# Shaping an antibody against a helical phasin surface

A lone arginine, the only one in the target's sequence, stands on a helical surface among lysines, acidic residues and a few hydrophobic side chains. The target is a bacterial phasin domain-containing protein, and the binder is an antibody Fv.

Target sequence: MYTEFFKTFSDQTEKNFEPYIKFNKLVTKNVEVLTELQLNAIRTYSDLGLAQMKAASEIKDVTSLTSFNSQQLGVLNKLSQQMMDDSKKLQNIAKEFKDDVEKLASENLKTVTPA

Starting binder: VH: EVQLQQSGPELVKPGASVKMSCKASGYSFNLFEMHWVKQKPGQGLEWIGYIYPGDSNTKYNEKFKGKATLTSDKSSSTAYMELSSLTSEDSAVYYCARGQTMEYWGQGTLVTVSA VL: DIVMTQSPATLSVTPGDRVSLSCRASQSVLSHLHWYRQKSHESPRLLIKYVSTRASGIPSRFSGSGSGSDFTLSINSVEPEDVGVYYCQNSFNLPYTFGSGTKLEIK

A model of the two together, with the target as the first chain:
């Protein structure tokens, strides 16, 4: 009898905390993904910027100016492609988070609204 | 914990195709790049390409365009690579690896092309 | 394609030694250089990302340095478990490319 009583109480307590645990795991997952994307982006864009500043500082004649202009076009293409890829990843991360939160909220409404 | 489980060894004839799989678990499959790497016996590593399962965007090493095709299935959290028109040069171990810096690797799939 | 050249091809050492493995790119890869170790019959394992950042779970005896086109992986005090082939990898431009590898052996 006492063992059954404690088990019932323990089971109900675990059920009440489960939605909060699931939400915290969801937030943690998304923070991890966003952090990785942001750190990689900062690294890449900073490297491209520093490379262009170094190349500009080495211009001293028509030949080095021509080489700089050719490199600049290549860097702009790489930058544009990188920004498009990062934007698509960010949009996907936001969409997946929104969908997951809505799914979790729907599940909680079913468990909280008894007849 | 992140796990990448690859399909078993394949023995195939020249001219055929093979499709191998990489099943992911322990993370959000749609939110991380999946890379593929070739290693011929006793040799080094060669990058094939990647797929981003979130939007199915792919990037290929030009050497493998027309040879390798990368796909994924969100519902099963599985990435696939198909190699076509097999020759003896395609005999190798093929790895899947997750993330922009390839921090998690599968165990490899051995493909042997033999007449 | 950016060619990654590693030296030496083989390095035989005694446990406790400090060792340095060299990697040179045929053109600048800025800081987009990563290091992997592959033990016999195993998958590669990421050791160092972006020149100097250790991957999760990698012992502090591993460190990386360099920039642009010349890079070094250092192992402060080699342990027997460090036997394997070490690869550097470029992720600055497509295609991503790996070096030929440095095989580390224990005497």
């Amino acid at each position: 009898m006492y063992t059954e009583f404690f088990k019932t109480f323990s089971d109900q307590t675990e059920k009440n905390f489960e939605p909060y645990i699931k939400f915290n795991k969801l937030v943690t997952k998304n923070v991890e993904v966003l952090t990785e994307l942001q750190l990689n982006a900062i690294r890449t864009y900073s490297d491209l910027g520093l490379a262009q500043m170094k190349a500009a500082s080495e211009i001293k004649d028509v030949t080095s100016l021509t080489s700089f202009n050719s490199q600049q076009l290549g860097v702009l293409n790489k930058l544009s492609q990188q920004m498009m890829d990062d934007s698509k990843k960010l949009q996907n991360i936001a969409k997946e988070f929104k969908d997951d939160v809505e799914k979790l909220a729907s599940e909680n409404l079913k468990t909280v609204t008894p007849a | 914990e992140v796990q990448l489980q690859q399909s078993g060894p394949e023995l195939v004839k020249p001219g055929a195709s093979v499709k191998m799989s990489c099943k992911a678990s322990g993370y959000s499959f749609n939110l991380f790049e999946m890379h593929w790497v070739k290693q011929k016996p006793g040799q080094g590593l060669e990058w094939i390409g990647y797929i981003y399962p979130g939007d199915s965007n792919t990037k290929y090493n030009e050497k493998f365009k027309g040879k390798a095709t990368l796909t994924s299935d969100k519902s099963s959290s599985t990435a696939y690579m198909e190699l076509s028109s097999l020759t003896s040069e395609d005999s190798a171990v093929y790895y899947c690896a997750r993330g922009q810096t390839m921090e998690y690797w599968g165990q490899g799939t051995l493909v042997t092309v033999s007449a | 394609d950016i060619v990654m050249t590693q030296s030496p091809a083989t390095l035989s050492v005694t446990p406790g030694d400090r060792v340095s493995l060299s990697c040179r790119a045929s053109q600048s890869v800025l800081s987009h250089l990563h290091w992997y170790r592959q033990k016999s019959h195993e998958s590669p394992r990421l050791l160092i990302k972006y020149v100097s950042t250790r991957a999760s779970g990698i012992p502090s005896r591993f460190s990386g340095s360099g920039s642009g086109s010349d890079f070094t992986l250092s192992i402060n005090s080699v342990e027997p478990e460090d036997v394997g082939v070490y690869y550097c990898q470029n992720s600055f431009n497509l295609p991503y490319t790996f070096g030929s590898g440095t095989k580390l052996e224990i005497k």

All complexes here are computer models, so the outcomes drawn from them are predictions rather than measurements. HC and LC mark the binder's heavy- and light-chain residues, numbered sequentially along each chain, and unprefixed residues belong to the target. Each trial is compared with the template, the best design so far.

## CDR-H1 and CDR-H2 on the helices

Trial 1 makes HC N57S in CDR-H2, which is predicted to be helpful. The asparagine only grazes D85, whereas the serine hydrogen-bonds to K88, and HC D55 also settles against that lysine. These gains apparently outweigh the lost hydrogen bond from HC Q100 to N40. The change enters the template.

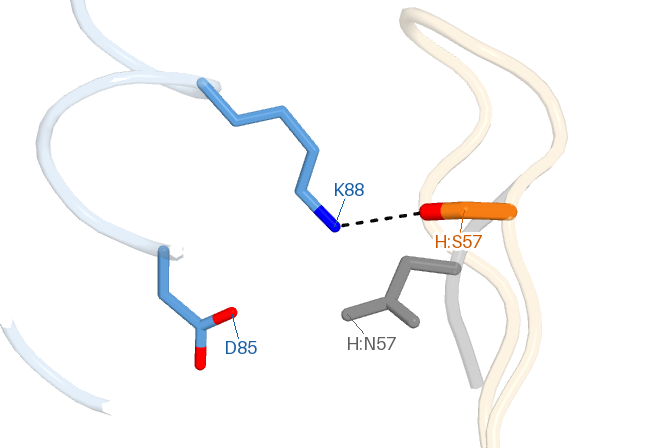
HC N57S beside D85 and K88, with the old side chain gray, the new one orange and target residues blue. Dashes in these pictures mark polar contacts in a single prediction; some don't hold up in repeat predictions, and the text doesn't count them.

Trial 2, HC E33D in CDR-H1, scores level with the template and is not kept. The shorter acid gives up some packing against K89 but retains the salt bridge, suggesting that charge matters more than length.

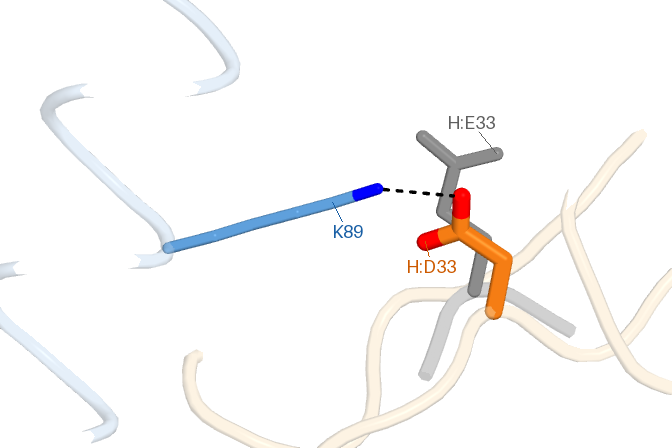
HC E33D with target K89.

In trial 3, HC G54S in CDR-H2 is predicted to be harmless but no improvement. Glycine hardly reaches N92, while serine hydrogen-bonds to N92 and E96. HC D55 also bonds to N92 as HC Y52 stops doing so, so the gain may partly be an exchange. The template stands.

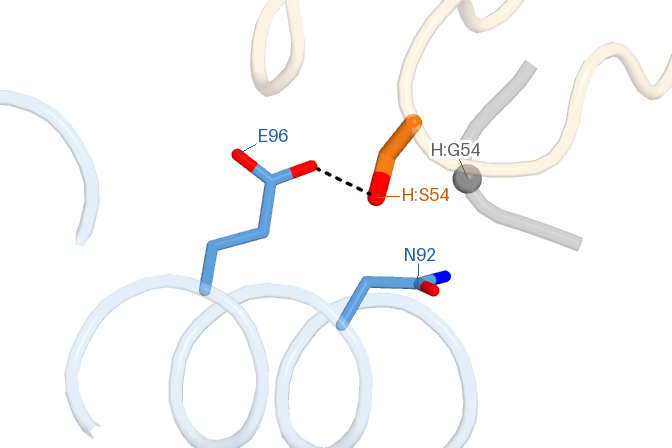
HC G54S near N92 and E96.

Trial 4 tests HC F32Y in CDR-H1 and gives a better predicted binder. In the template the phenylalanine merely brushes E36, but the tyrosine rests against V33. HC Q100 and LC Y50 both regain hydrogen bonds to N40, so the benefit may come from better seating overall. The tyrosine is kept.

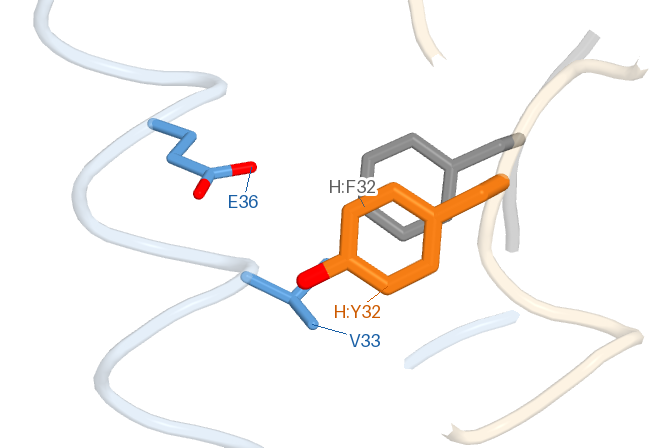
HC F32Y alongside V33 and E36.

## The light-chain patch and the region around D85

Trial 5 combines HC S57L, HC K59P and LC L30Q, and scores below the template. HC L57 touches D85 but cannot hydrogen-bond to K88, and the proline replaces a lysine with little contact. In CDR-L1, the glutamine stays against D47 but loses the leucine's hydrophobic contact with L48. No single change can be blamed, and none is kept.

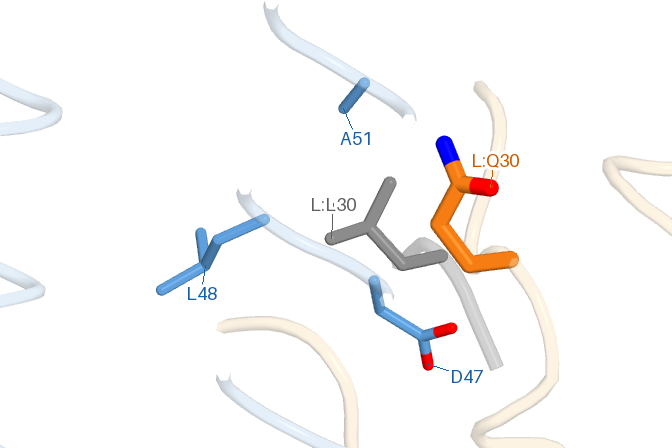
LC L30Q near D47, L48 and A51.

With HC Y32V, LC L30D and LC F92Q, trial 6 is less likely to bind, by the model. The valine no longer reaches V33, and both polar replacements abandon L48. In CDR-L3, LC Q92 keeps the backbone hydrogen bond to K78 but not the ring's packing. The combined loss of nonpolar contact is a plausible cause, and the set is dropped.

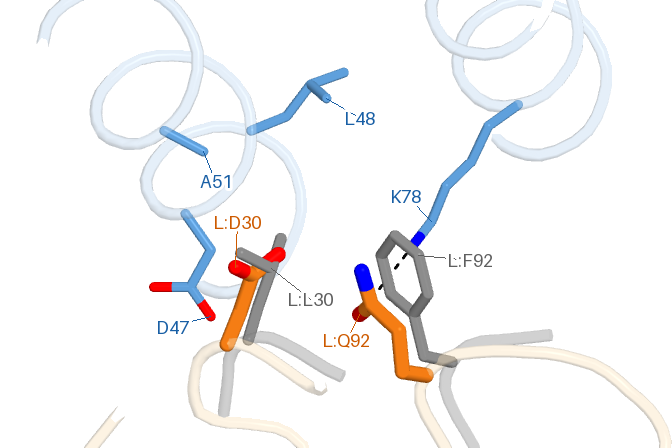
LC L30D and LC F92Q with D47, L48, A51 and K78.

Trial 7, LC H32F in CDR-L1, leaves predicted binding about the same. Histidine hydrogen-bonds to T44, whereas phenylalanine lies against T44, L48 and K78. The wider packing seems to balance the lost polar contacts, which include the bond from LC Y50 to N40. Histidine stays.

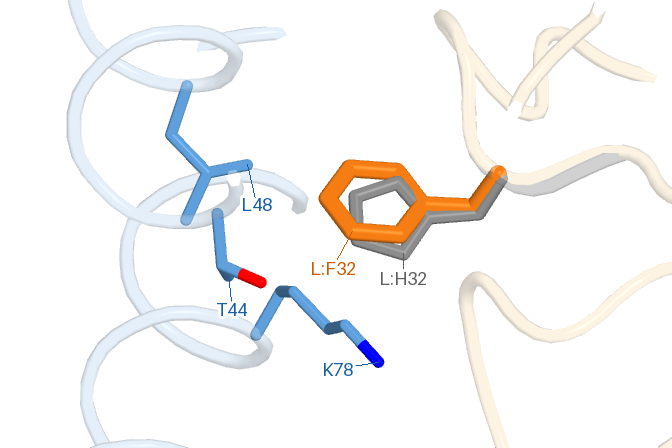
LC H32F with T44, L48 and K78, the old binder superimposed on the new pose.

HC Y50L in CDR-H2, trial 8, is predicted to be neutral. The tyrosine scarcely meets D85 and the leucine has no lasting contact, so little seems to be at stake here. The template is unchanged.

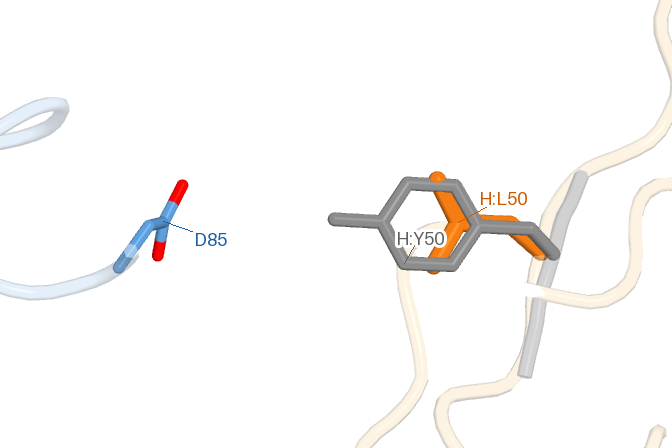
HC Y50L near D85.

## From K29 across to K78

Trial 9 introduces HC S28L in CDR-H1, which scores above the template. Serine makes only glancing contact with K29, while leucine lies against K29 and N30, probably using the nonpolar stem of the lysine. The framework residue HC K74 also gains a salt bridge to E96. The leucine is carried forward.

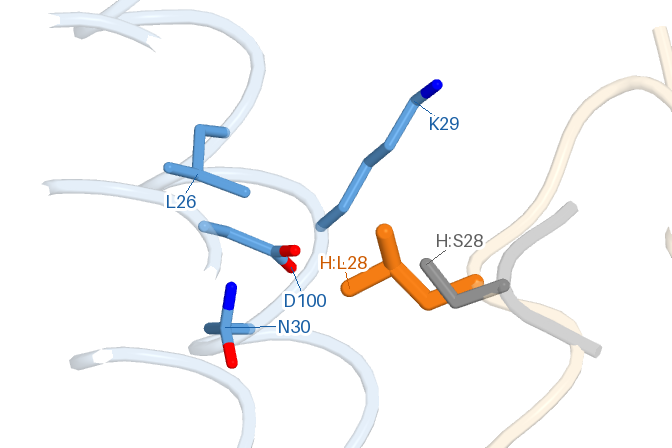
HC S28L among L26, K29, N30 and D100.

Trial 10 joins HC G54A, HC Q100K and LC S91V, and the result is more likely to bind, by the model. Alanine adds a methyl group against N92, whose hydrogen bond passes from HC Y52 to HC D55. In CDR-H3, the lysine gives up the glutamine's bond to N40, and LC 91 in CDR-L3 has no persistent target contact before or after. The credit cannot be divided, and all three changes join the template.

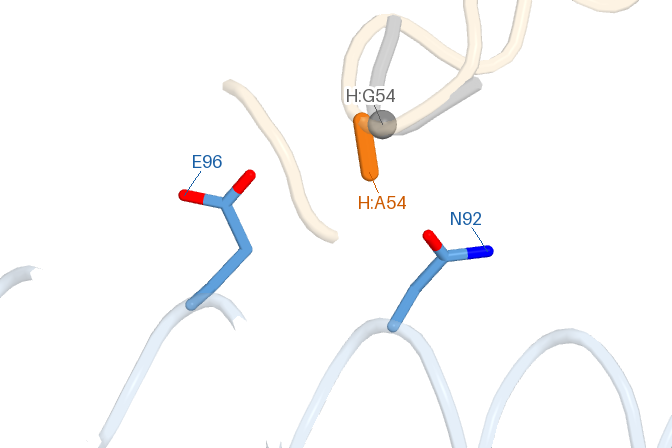
HC G54A beside N92 and E96.

HC R98Y in CDR-H3, trial 11, is predicted to be very harmful. Arginine only skims E36 and tyrosine holds no contact, so direct contacts do not explain the drop. The binder shifts, pulling HC L28 off N30 and HC L31 off N92 and E96. The arginine may support the loop's shape, and it stays.

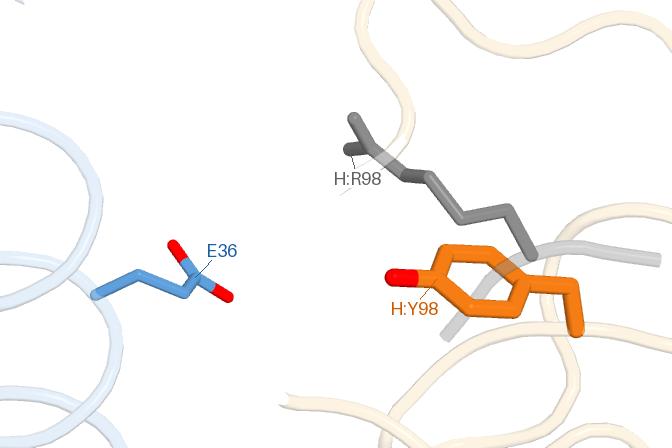
HC R98Y near E36.

Trial 12, with HC A54I, LC Y50H and LC F92L, scores far below the template. Isoleucine still meets N92, but HC Y52 and HC D55 lose hold of it, perhaps through crowding. In CDR-L2, histidine remains against R43 without the tyrosine's bond to N40, while LC L92 keeps K78 but loses L48. Any of these losses could contribute, and the set is discarded.

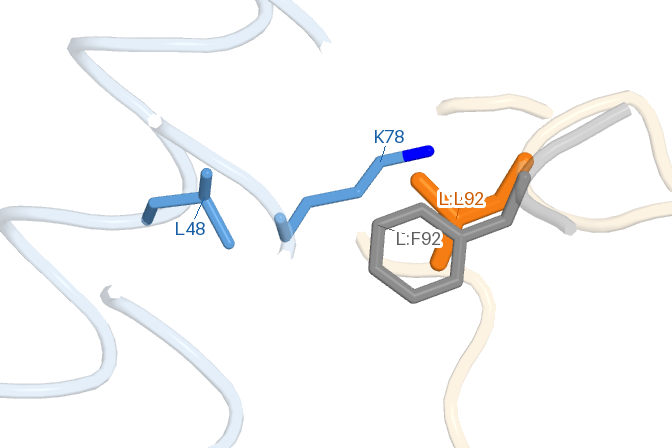
LC F92L with L48 and K78.

## CDR-H1 between the helices

In trial 13, HC L31I scores about even with the template. Leucine nestles among V33, N92, I93 and E96, and isoleucine keeps all but N92. Either aliphatic shape appears to suit this partly hydrophobic spot, and leucine is retained.

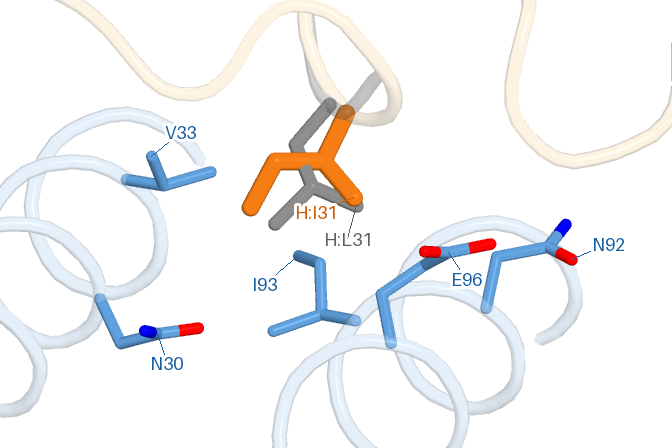
HC L31I among N30, V33, N92, I93 and E96.

Trial 14, HC E33W, gives a poorer predicted binder. Tryptophan covers D85 and K89 and removes an acid from the vicinity of D85, but it forfeits the salt bridge to K89. The link from HC K74 to E96 also goes. Since aspartate was tolerated, negative charge looks valuable here, and glutamate stays.

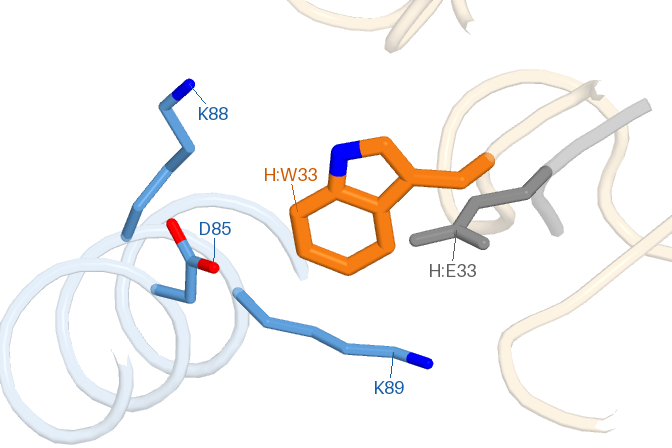
HC E33W with D85, K88 and K89.

Trial 15 tries HC L28P, which is predicted to be harmful. Proline touches K29 but loses N30, and the salt bridge from HC K74 to E96 disappears. This undoes much of what leucine brought, suggesting that reach matters. The change is dropped.

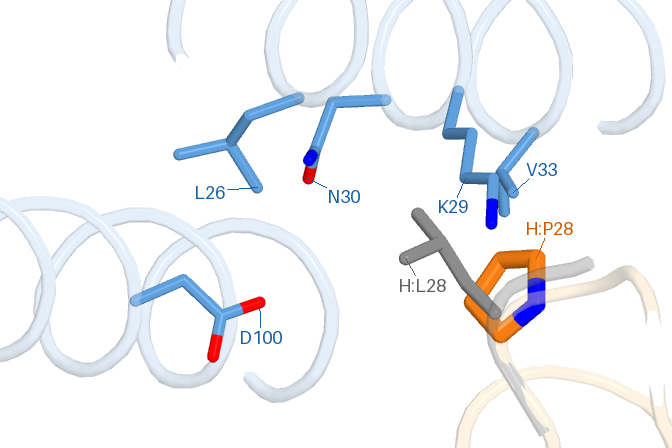
HC L28P among L26, K29, N30, V33 and D100.

HC L28F, HC A54M and LC L30Q together make trial 16 a far poorer predicted binder. The Fv adopts a different pose. HC F28 lands on E32, V33 and E36 instead of K29 and N30, HC M54 spreads from N92 to K89, and LC Q30 leaves D47 and L48 for Q71 and V75. Added bulk may displace the binder, but no change is isolated and none is kept.

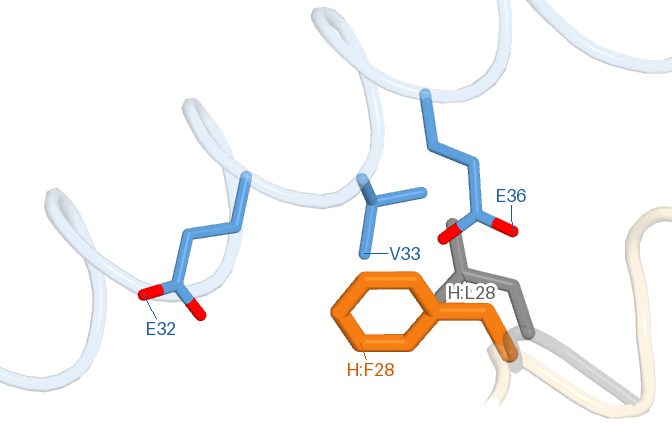
HC L28F with E32, V33 and E36, the old binder overlaid on the new pose.

## The charges at K88 and D47

Trial 17 makes HC D55W in CDR-H2, and the design is much less likely to bind, by the model. Aspartate forms a salt bridge with K88 and a hydrogen bond with N92. Tryptophan only leans on K88 and K89, and its packing apparently cannot replace those polar links. Aspartate stays.

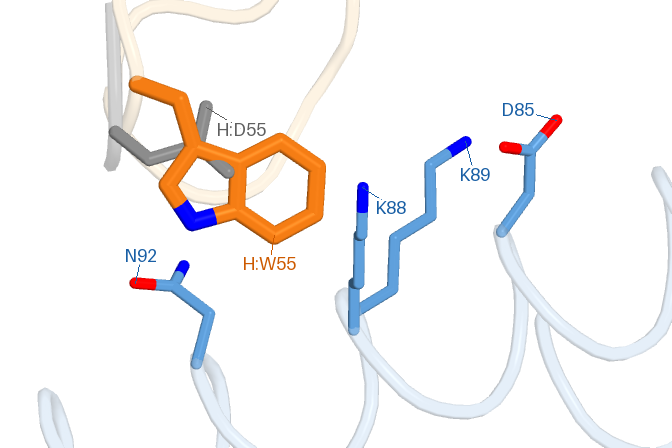
HC D55W among D85, K88, K89 and N92.

In trial 18, LC S31E in CDR-L1 is predicted to make little difference. Serine's hydrogen bond to D47 gives way to an acid near an acid, and the contacts do not explain why this is tolerated. Serine is retained.

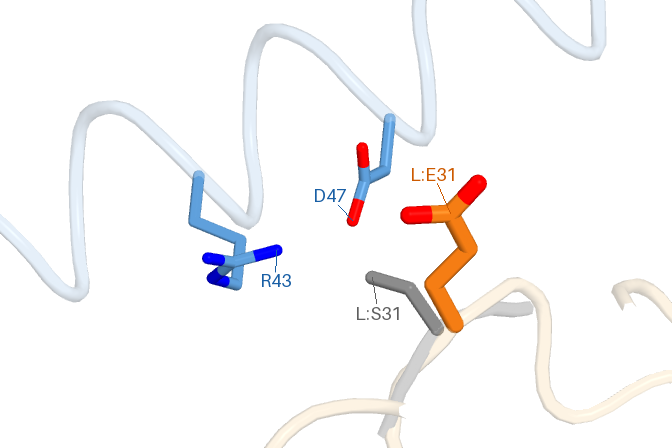
LC S31E near R43 and D47.

## What this target wants

The best design comes from trial 10 and carries HC S28L, HC F32Y, HC G54A, HC N57S, HC Q100K and LC S91V. It scores far above the starting binder, and its interface is modelled with confidence.

Final binder: VH: EVQLQQSGPELVKPGASVKMSCKASGYLFNLYEMHWVKQKPGQGLEWIGYIYPADSSTKYNEKFKGKATLTSDKSSSTAYMELSSLTSEDSAVYYCARGKTMEYWGQGTLVTVSA VL: DIVMTQSPATLSVTPGDRVSLSCRASQSVLSHLHWYRQKSHESPRLLIKYVSTRASGIPSRFSGSGSGSDFTLSINSVEPEDVGVYYCQNVFNLPYTFGSGTKLEIK

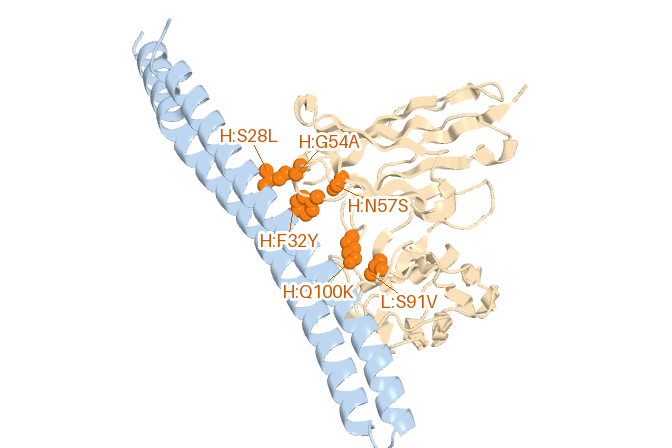
The whole final complex, with the target pale blue, the binder pale orange and side chains that differ from the start as orange spheres.

On the heavy chain, the predictions favor leucine at HC 28 against K29 and N30, an aliphatic residue at HC 31 against V33 and I93, and tyrosine at HC 32. They favor acids at HC 33 and HC 55 to pair with K89 and K88, a small hydrogen-bonding residue at HC 57, and arginine at HC 98. HC N30 and HC K74 hold E96 in the final model.

On weaker evidence from combined changes, they favor a small residue at HC 54, leucine at LC 30 and phenylalanine at LC 92 to cover L48, and tyrosine at LC 50 to span N40 and R43. They argue against trading salt bridges for bulky aromatics, putting proline at HC 28, making the cover over L48 polar, or assuming that a residue with little target contact is free to change.